# Substitutions in a minibinder against an alphaproteobacterial N-acetyltransferase

A tryptophan in a loop is the only aromatic residue at the site studied on this N-acetyltransferase from Alphaproteobacteria. Around it lie alanines, glycines and prolines, interspersed with polar and basic side chains.

Target sequence: MTIRIDTERLRLRPLAPEDCEAHIQMMLDPAVAATLSPTGGAQSRHDLWRQFASYLGHWDIRGYGWFSVEEKATGAWVGRVGPWMPEGWPGLECGWSIARSHWGQGYAPEAAVGAIKWTFDQFPDLPRIISCIAPANANSQAVAKKIGEQKTAETFELWDMSLDIWAADRAAWLARFG

Starting minibinder, 66 residues: MSLREELLEDFEEAKEEFDKSDMDDDEIADYLTDLFYDFVEDNGEPPDKEFFYWFMSKVIDYLDSR

In silico complex, binder last:
Amino acid sequence: MTIRIDTERLRLRPLAPEDCEAHIQMMLDPAVAATLSPTGGAQSRHDLWRQFASYLGHWDIRGYGWFSVEEKATGAWVGRVGPWMPEGWPGLECGWSIARSHWGQGYAPEAAVGAIKWTFDQFPDLPRIISCIAPANANSQAVAKKIGEQKTAETFELWDMSLDIWAADRAAWLARFG
Amino acid sequence: MSLREELLEDFEEAKEEFDKSDMDDDEIADYLTDLFYDFVEDNGEPPDKEFFYWFMSKVIDYLDSR
């Protein structure tokens, strides 16, 4: 099945093997990596390749996963977005990463709204969407607020990190964005 | 003047541009993260997690106060 989600400026499609190099290049940028890992561990291409392989595997295991984000005007790959729930996750998460050269244009919130709409449609019994966001991640907190999530009192312990759980209830979200 | 004080001066200058623009908070946060990384590169410093987290706390305070 070919999934395609169109927003005003962006096209979302399932992450594919040919996206691997673009994803590695995005994640090698320390500014992008810092927003995803408070420990700041520099990730090698070796680690990022294995990480990317697991993203493709999530699609095989769960039947959903990250979307590649393409800019309609240019065809450029600009990031990834979408539902994400590996084993042990506290709920179905919407996550996002945009290549640094494409920051500052509101692409993360635009892509996330498109992905969340798709997710709620695919899972009609899903009561909310979450995002696990580090307390120091100002960028992702601002995106979360813009896409209709609110910080909860819940946390998620991942490795050595304590992440805040941001959430949007299905009914309230669909009334605002649906 | 310390690196933190120098960066805060750049931040204060940037706030004047945010006051003149229609930038949303997510666009401001992207701009300020770019400002941090450009600053450390220009000063020949490797990325420092404590310095980054300290600056991000200033950004969060600013966005919450808008």
């Amino acid at each position: 099945m070919t999934i395609r989600i169109d927003t005003e400026r962006l096209r979302l499609r399932p992450l594919a093997p040919e996206d691997c190099e673009a994803h590695i290049q995005m994640m090698l940028d320390p500014a992008v990596a810092a927003t995803l890992s408070p420990t700041g561990g520099a990730q090698s291409r070796h680690d990022l390749w294995r990480q990317f392989a697991s993203y493709l595997g999530h699609w095989d295991i769960r039947g959903y996963g990250w979307f590649s984000v393409e800019e309609k005007a240019t065809g450029a790959w600009v990031g990834r977005v979408g539902p994400w729930m590996p084993e042990g996750w506290p709920g179905l998460e919407c996550g996002w990463s945009i290549a640094r050269s494409h920051w500052g244009q509101g692409y993360a919130p635009e892509a996330a709204v498109g992905a969340i709409k798709w997710t709620f449609d695919q899972f009609p019994d899903l009561p909310r969407i979450i995002s696990c966001i580090a307390p120091a991640n100002a960028n992702s907190q601002a995106v979360a607020k813009k896409i209709g999530e609110q910080k909860t009192a819940e946390t998620f312990e991942l490795w050595d990190m304590s992440l805040d759980i941001w959430a949007a209830d299905r009914a309230a979200w669909l009334a605002r964005f649906g | 003047m310390s690196l933190r004080e120098e960066l805060l001066e750049d931040f204060e200058e940037a706030k004047e541009e945010f006051d003149k623009s229609d930038m949303d908070d997510d666009e401001i946060a992207d701009y300020l993260t770019d400002l941090f990384y450009d600053f450390v590169e220009d000063n020949g410093e490797p990325p420092d997690k404590e310095f980054f987290y300290w600056f991000m706390s200033k950004v969060i305070d600013y966005l919450d106060s808008r």

All structures and outcomes described here are model predictions, and none comes from experiment.

Initially, the binder's helix 2 runs past target W103 and N139, while helix 3 reaches target A34, A136 and A138. Each step modifies the running best, and its substitutions are carried forward only if predicted binding improves.

## Step 1: T33→H

Binder T33 rests against target W103 and hydrogen-bonds to N139. With histidine here, predicted binding is essentially unchanged. H33 keeps those contacts, touches target A31 and T35, and bonds to the A31 backbone, without evident benefit. Threonine stays.

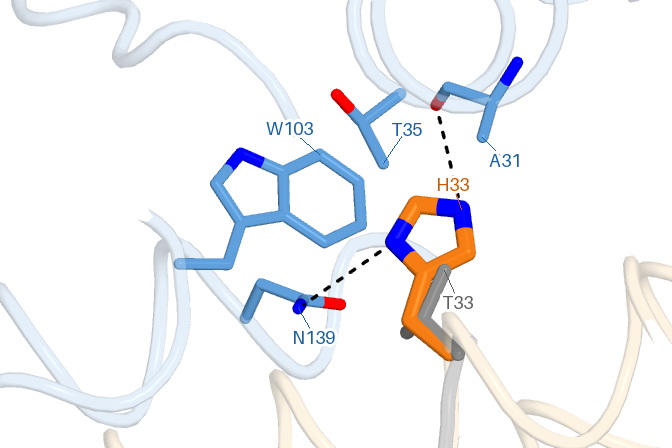
T33→H, with the old side chain gray, the new one orange, and target A31, T35, W103 and N139 blue. Each close-up shows one of several predicted models, with close polar atoms joined by dashes; the description keeps to bonds found in a majority of the models.

## Step 2: Y37→Q

Glutamine replaces binder Y37, which lies against target P30 and A31. The variant is predicted to bind far worse and has no reliable placement. This nonpolar patch probably favors a broad ring over a flexible amide.

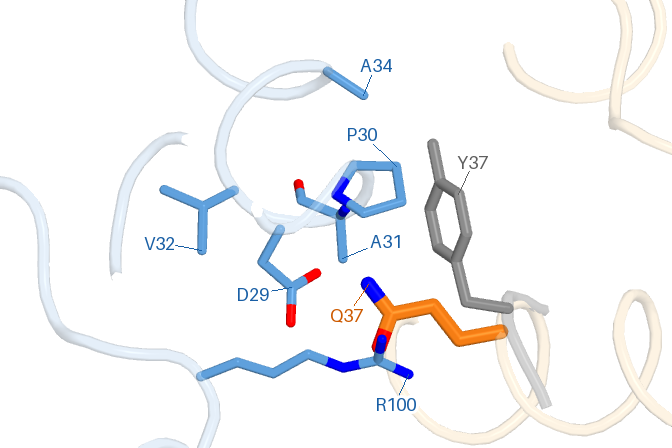
Y37→Q overlaid on the earlier pose, near target P30, A31 and A34.

## Step 3: D24→E

Binder loop residue D24, which touches target K146 and forms a salt bridge with it, becomes glutamate. The modelled interaction gets stronger, and E24 enters the running best. The bridge persists, perhaps with better geometry from the longer side chain.

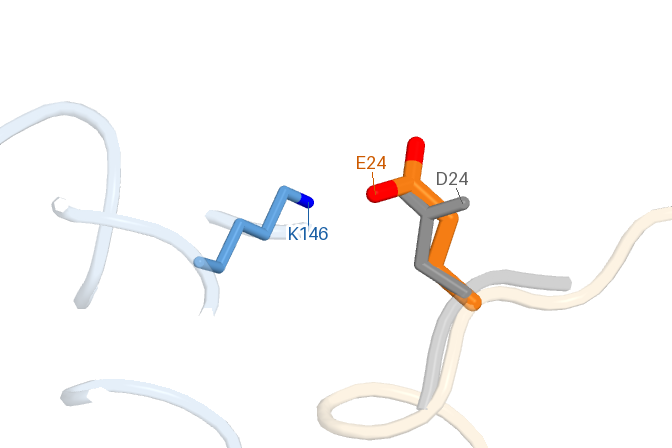
D24→E beside target K146.

## Step 4: D26→P/D30→K/D38→E

Three helix 2 aspartates change. Binder D26 pairs with target K146, D38 pairs with target R100, and D30 hydrogen-bonds to target G104 and N139. Predicted binding is sharply reduced, leaving no dependable pose. Lost negative charge near a basic surface may contribute, but the substitutions cannot be separated.

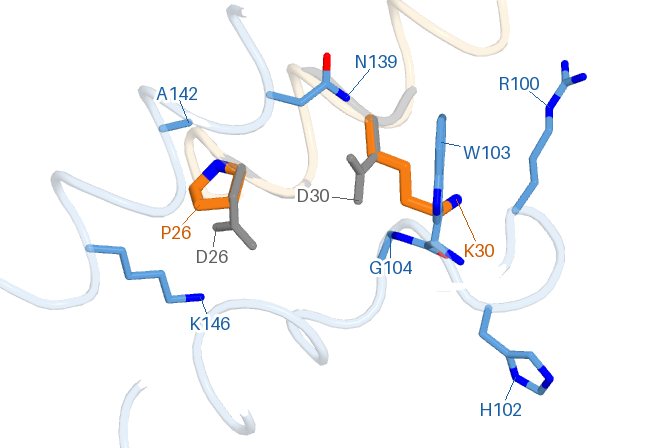
D26→P/D30→K overlaid on the earlier pose, near target W103, G104, N139 and K146.

## Step 5: D26→G/T33→V/Y37→F

Binder D26, T33 and Y37 meet target K146, N139 and P30, respectively. Replacing them together is predicted to diminish binding greatly, and the binder's position becomes uncertain. Glycine lacks the charge and valine the hydroxyl behind the original polar contacts, and either loss could matter.

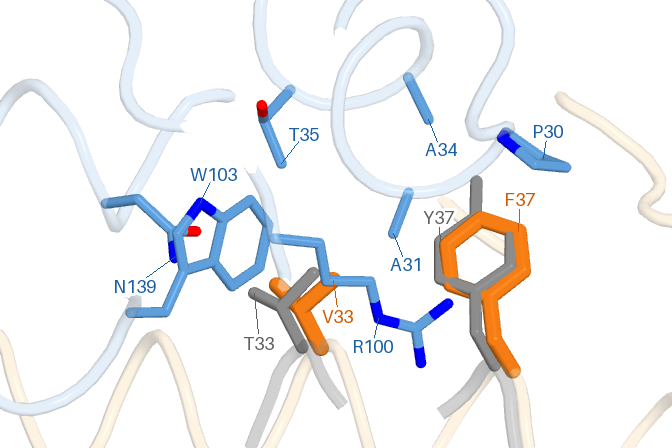
T33→V/Y37→F with target P30, A31, W103 and N139.

## Step 6: E27→Q/F52→L/I60→W

Before these substitutions, binder E27 touches target G104, F52 touches target A34, and I60 touches target A136 and A138. The modelled interaction gets much weaker, with no convincing arrangement. Tryptophan may crowd the alanines, or leucine may cover too little surface.

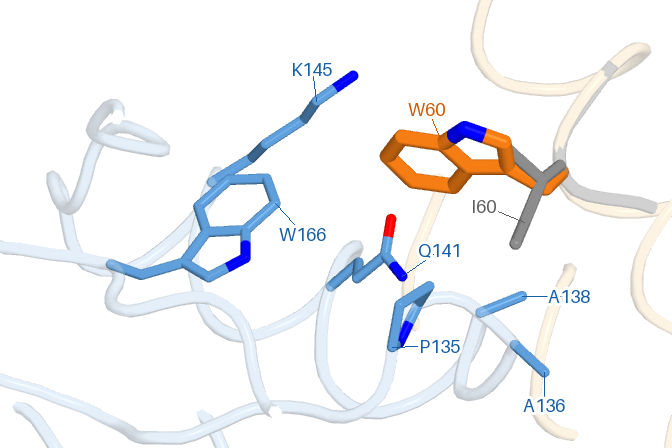
I60→W near target A136, A138 and Q141.

## Step 7: A29→S

Binder A29 sits against target N139 and hydrogen-bonds to it through the backbone. The serine variant is predicted to bind far worse. Both contacts survive, so they do not explain the result; possibly the snug space suits a hydroxyl poorly.

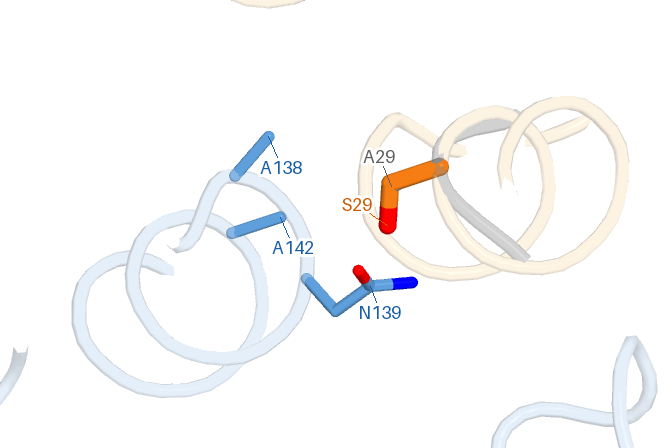
A29→S beside target A138, N139 and A142.

## Step 8: I60→S

Serine replaces binder I60, which covers target A136 and A138 from helix 3. Predicted binding is greatly reduced. S60 only grazes target A138 and Q141. The lost nonpolar packing apparently outweighs a new hydrogen bond from binder Y53 to the target T39 backbone.

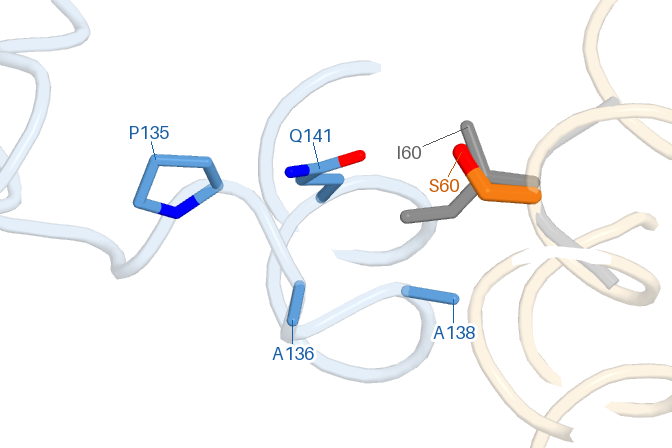
I60→S with target P135, A136, A138 and Q141.

## Step 9: E27→Q/Y37→F

Binder E27 adjoins target G104, and binder Y37 covers target P30 and A31. The paired substitutions are predicted to boost binding, and both are kept. Q27 adds a hydrogen bond to the target G104 backbone, while F37 extends its packing to target A34. Either could be responsible. Their acceptance suggests that the other substitutions drive the losses in steps 5 and 6.

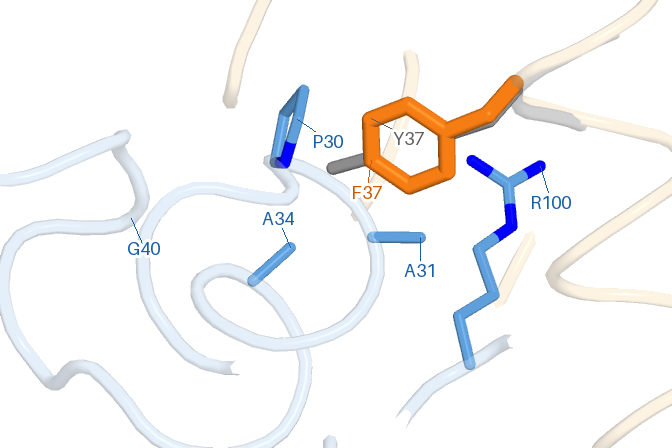
Y37→F against target P30, A31 and A34.

## Step 10: E24→R/A29→H

This step alters binder E24, the partner of target K146, and binder A29, beside target N139. The modelled interaction gets far weaker, and no trustworthy pose emerges. Arginine likely repels the lysine, while histidine may crowd a position where even serine is costly.

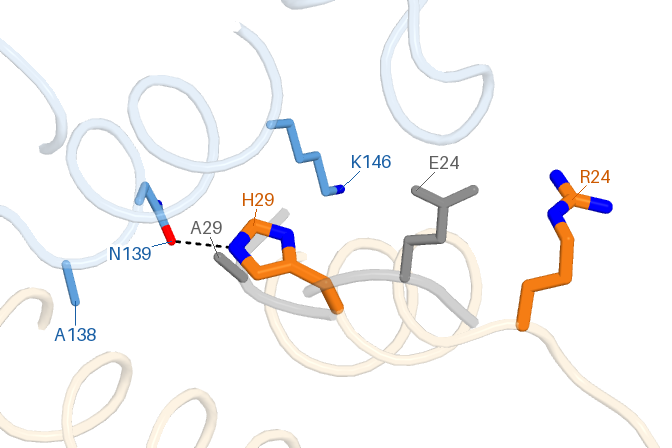
E24→R/A29→H near target A138, N139 and K146.

## Step 11: E24→D/Q27→F

Binder E24, bridged to target K146, reverts to aspartate, while Q27, bonded to target G104, becomes phenylalanine. This design is predicted to bind worse. D24 retains the bridge, and F27 lies along target G104, Q105 and G106 without the hydrogen bond. Step 3 suggests that the reversion explains at least part of the decline.

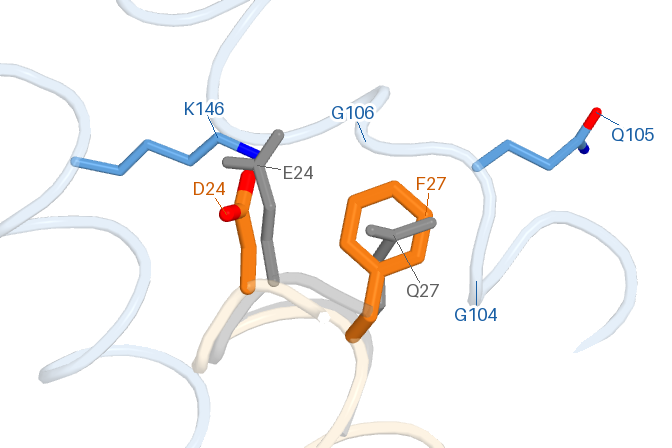
E24→D/Q27→F with target G104, Q105, G106 and K146.

## Step 12: D26→Y/F37→L

Binder D26 touches target A142 and pairs with K146, while binder F37 spans target P30, A31 and A34. With both replaced, predicted binding is severely reduced. Y26 spreads onto target G106, P109 and V143 but forfeits the salt bridge, and L37 reaches only target A31. Binder D30 also loses its bond to target G104. The added packing seems insufficient to offset these losses.

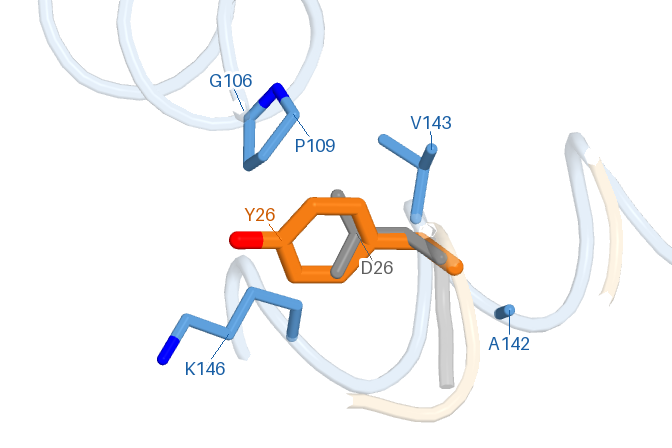
D26→Y among target G106, P109, A142, V143 and K146.

## Step 13: T33→Y

Tyrosine replaces binder T33, which contacts target W103 and bonds to N139. The substitution is predicted to diminish binding greatly. Y33 bonds to target N137 instead, and binder A29 loses its backbone bond to target N139. Since histidine is tolerated, tyrosine's greater length may be what disturbs this region.

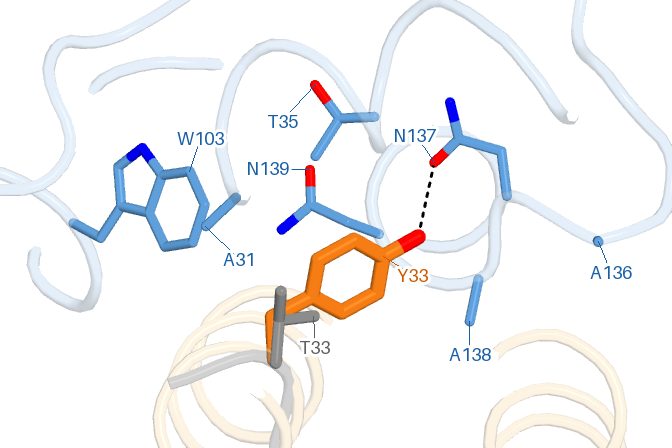
T33→Y near target T35, W103, N137 and N139.

## Step 14: D30→F

Binder D30 touches target W103 and hydrogen-bonds to N139 and the G104 backbone. Phenylalanine leaves predicted binding about the same, so aspartate remains. F30 nestles against target W103, N139 and V143. This packing may compensate for losing the aspartate's hydrogen bonds and the one between binder A29 and target N139.

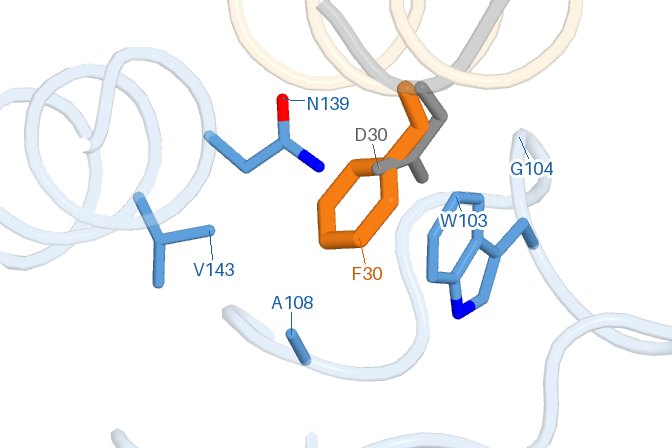
D30→F with target W103, G104, N139 and V143.

## Step 15: A29→E/D38→P

Binder A29, against target N139, becomes glutamate, and binder D38, paired with target R100, becomes proline. The variant is predicted to bind much worse and cannot be placed with confidence. Glutamate may be too large, while proline removes a charge and may distort helix 2.

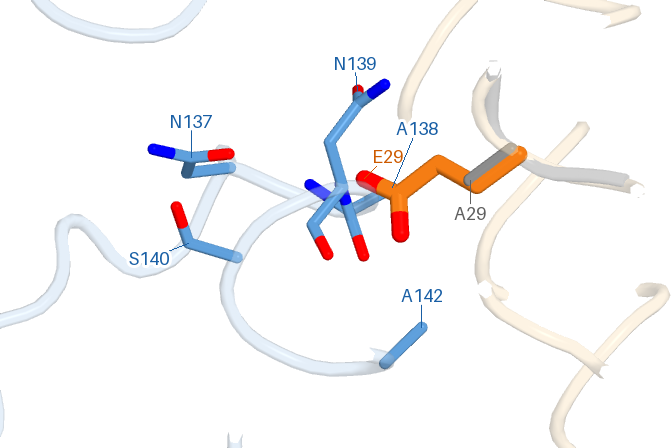
A29→E overlaid on the earlier pose, near target A138, N139 and A142.

## Step 16: M56→Q

In helix 3, binder M56 only brushes target A136, A138 and N139. With glutamine, predicted binding is improved, and the running best takes Q56. It hydrogen-bonds to target N139 and the A136 backbone, suggesting that an amide satisfies polar groups that methionine leaves unused.

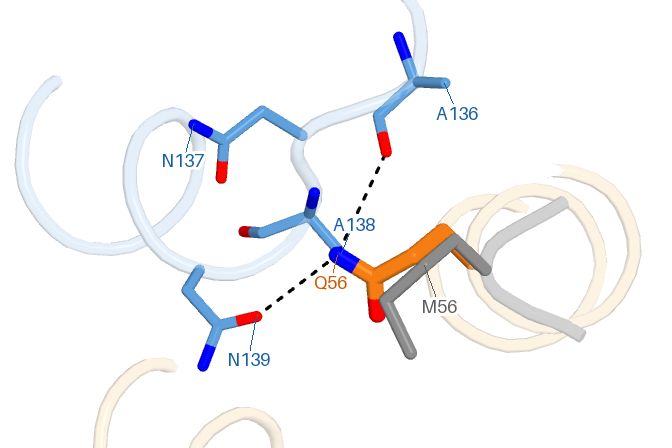
M56→Q beside target A136, N137, A138 and N139.

## Step 17: P47→F/Y53→D/S57→Y

Binder P47, in a loop, and S57, in helix 3, make no consistent target contact, while Y53 touches target A136. The modelled interaction gets stronger with the three substitutions, and all are retained. F47 meets target A34 and G40, Y57 covers target P135 and A136, and D53 still touches A136. Binder K49 gains a bond to the target A34 backbone and contact with T39 and G40. The new rings plausibly broaden the interface, although no substitution is tested alone.

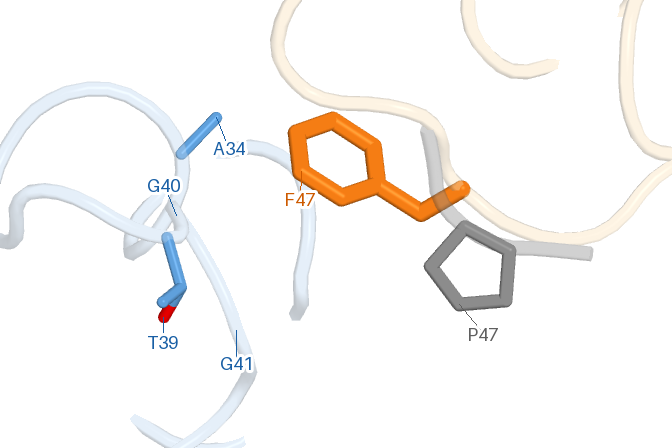
P47→F near target A34, T39, G40 and G41.

## The final design and the target's preferences

The best design overall carries D24→E/E27→Q/Y37→F/P47→F/Y53→D/M56→Q/S57→Y. It is predicted to bind far better than the start, with a confidently modelled interface.

Final sequence: MSLREELLEDFEEAKEEFDKSDMEDDQIADYLTDLFFDFVEDNGEPFDKEFFDWFQYKVIDYLDSR

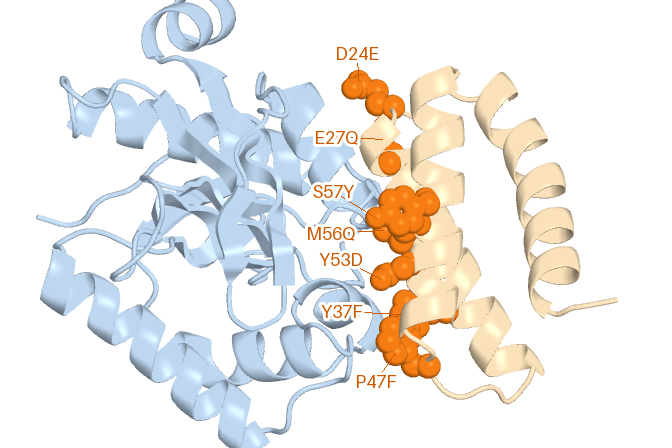
The final complex, with the target pale blue, the binder pale orange, and side chains that differ from the start as orange spheres.

Around target N139 and W103, the predictions favor a close, largely polar fit: alanine at binder position 29, threonine or histidine at 33, and glutamine at 56. Position 30 accepts aspartate or phenylalanine. Acidic residues face the target's basic ones, with binder E24 and D26 at target K146, binder D34 and D38 at target R100, and binder D64 at target K145, though only position 24 among these is varied alone.

Over the target's alanines, prolines and glycines, the predictions favor substantial nonpolar surfaces, notably an aromatic ring at binder position 37 and isoleucine at 60. Rings at 47 and 57, and glutamine at 27, are supported only in combinations. The predictions argue against enlarging position 29, placing tyrosine at 33, putting a smaller polar residue at 37 or 60, and, less certainly, removing the charges that face target K146.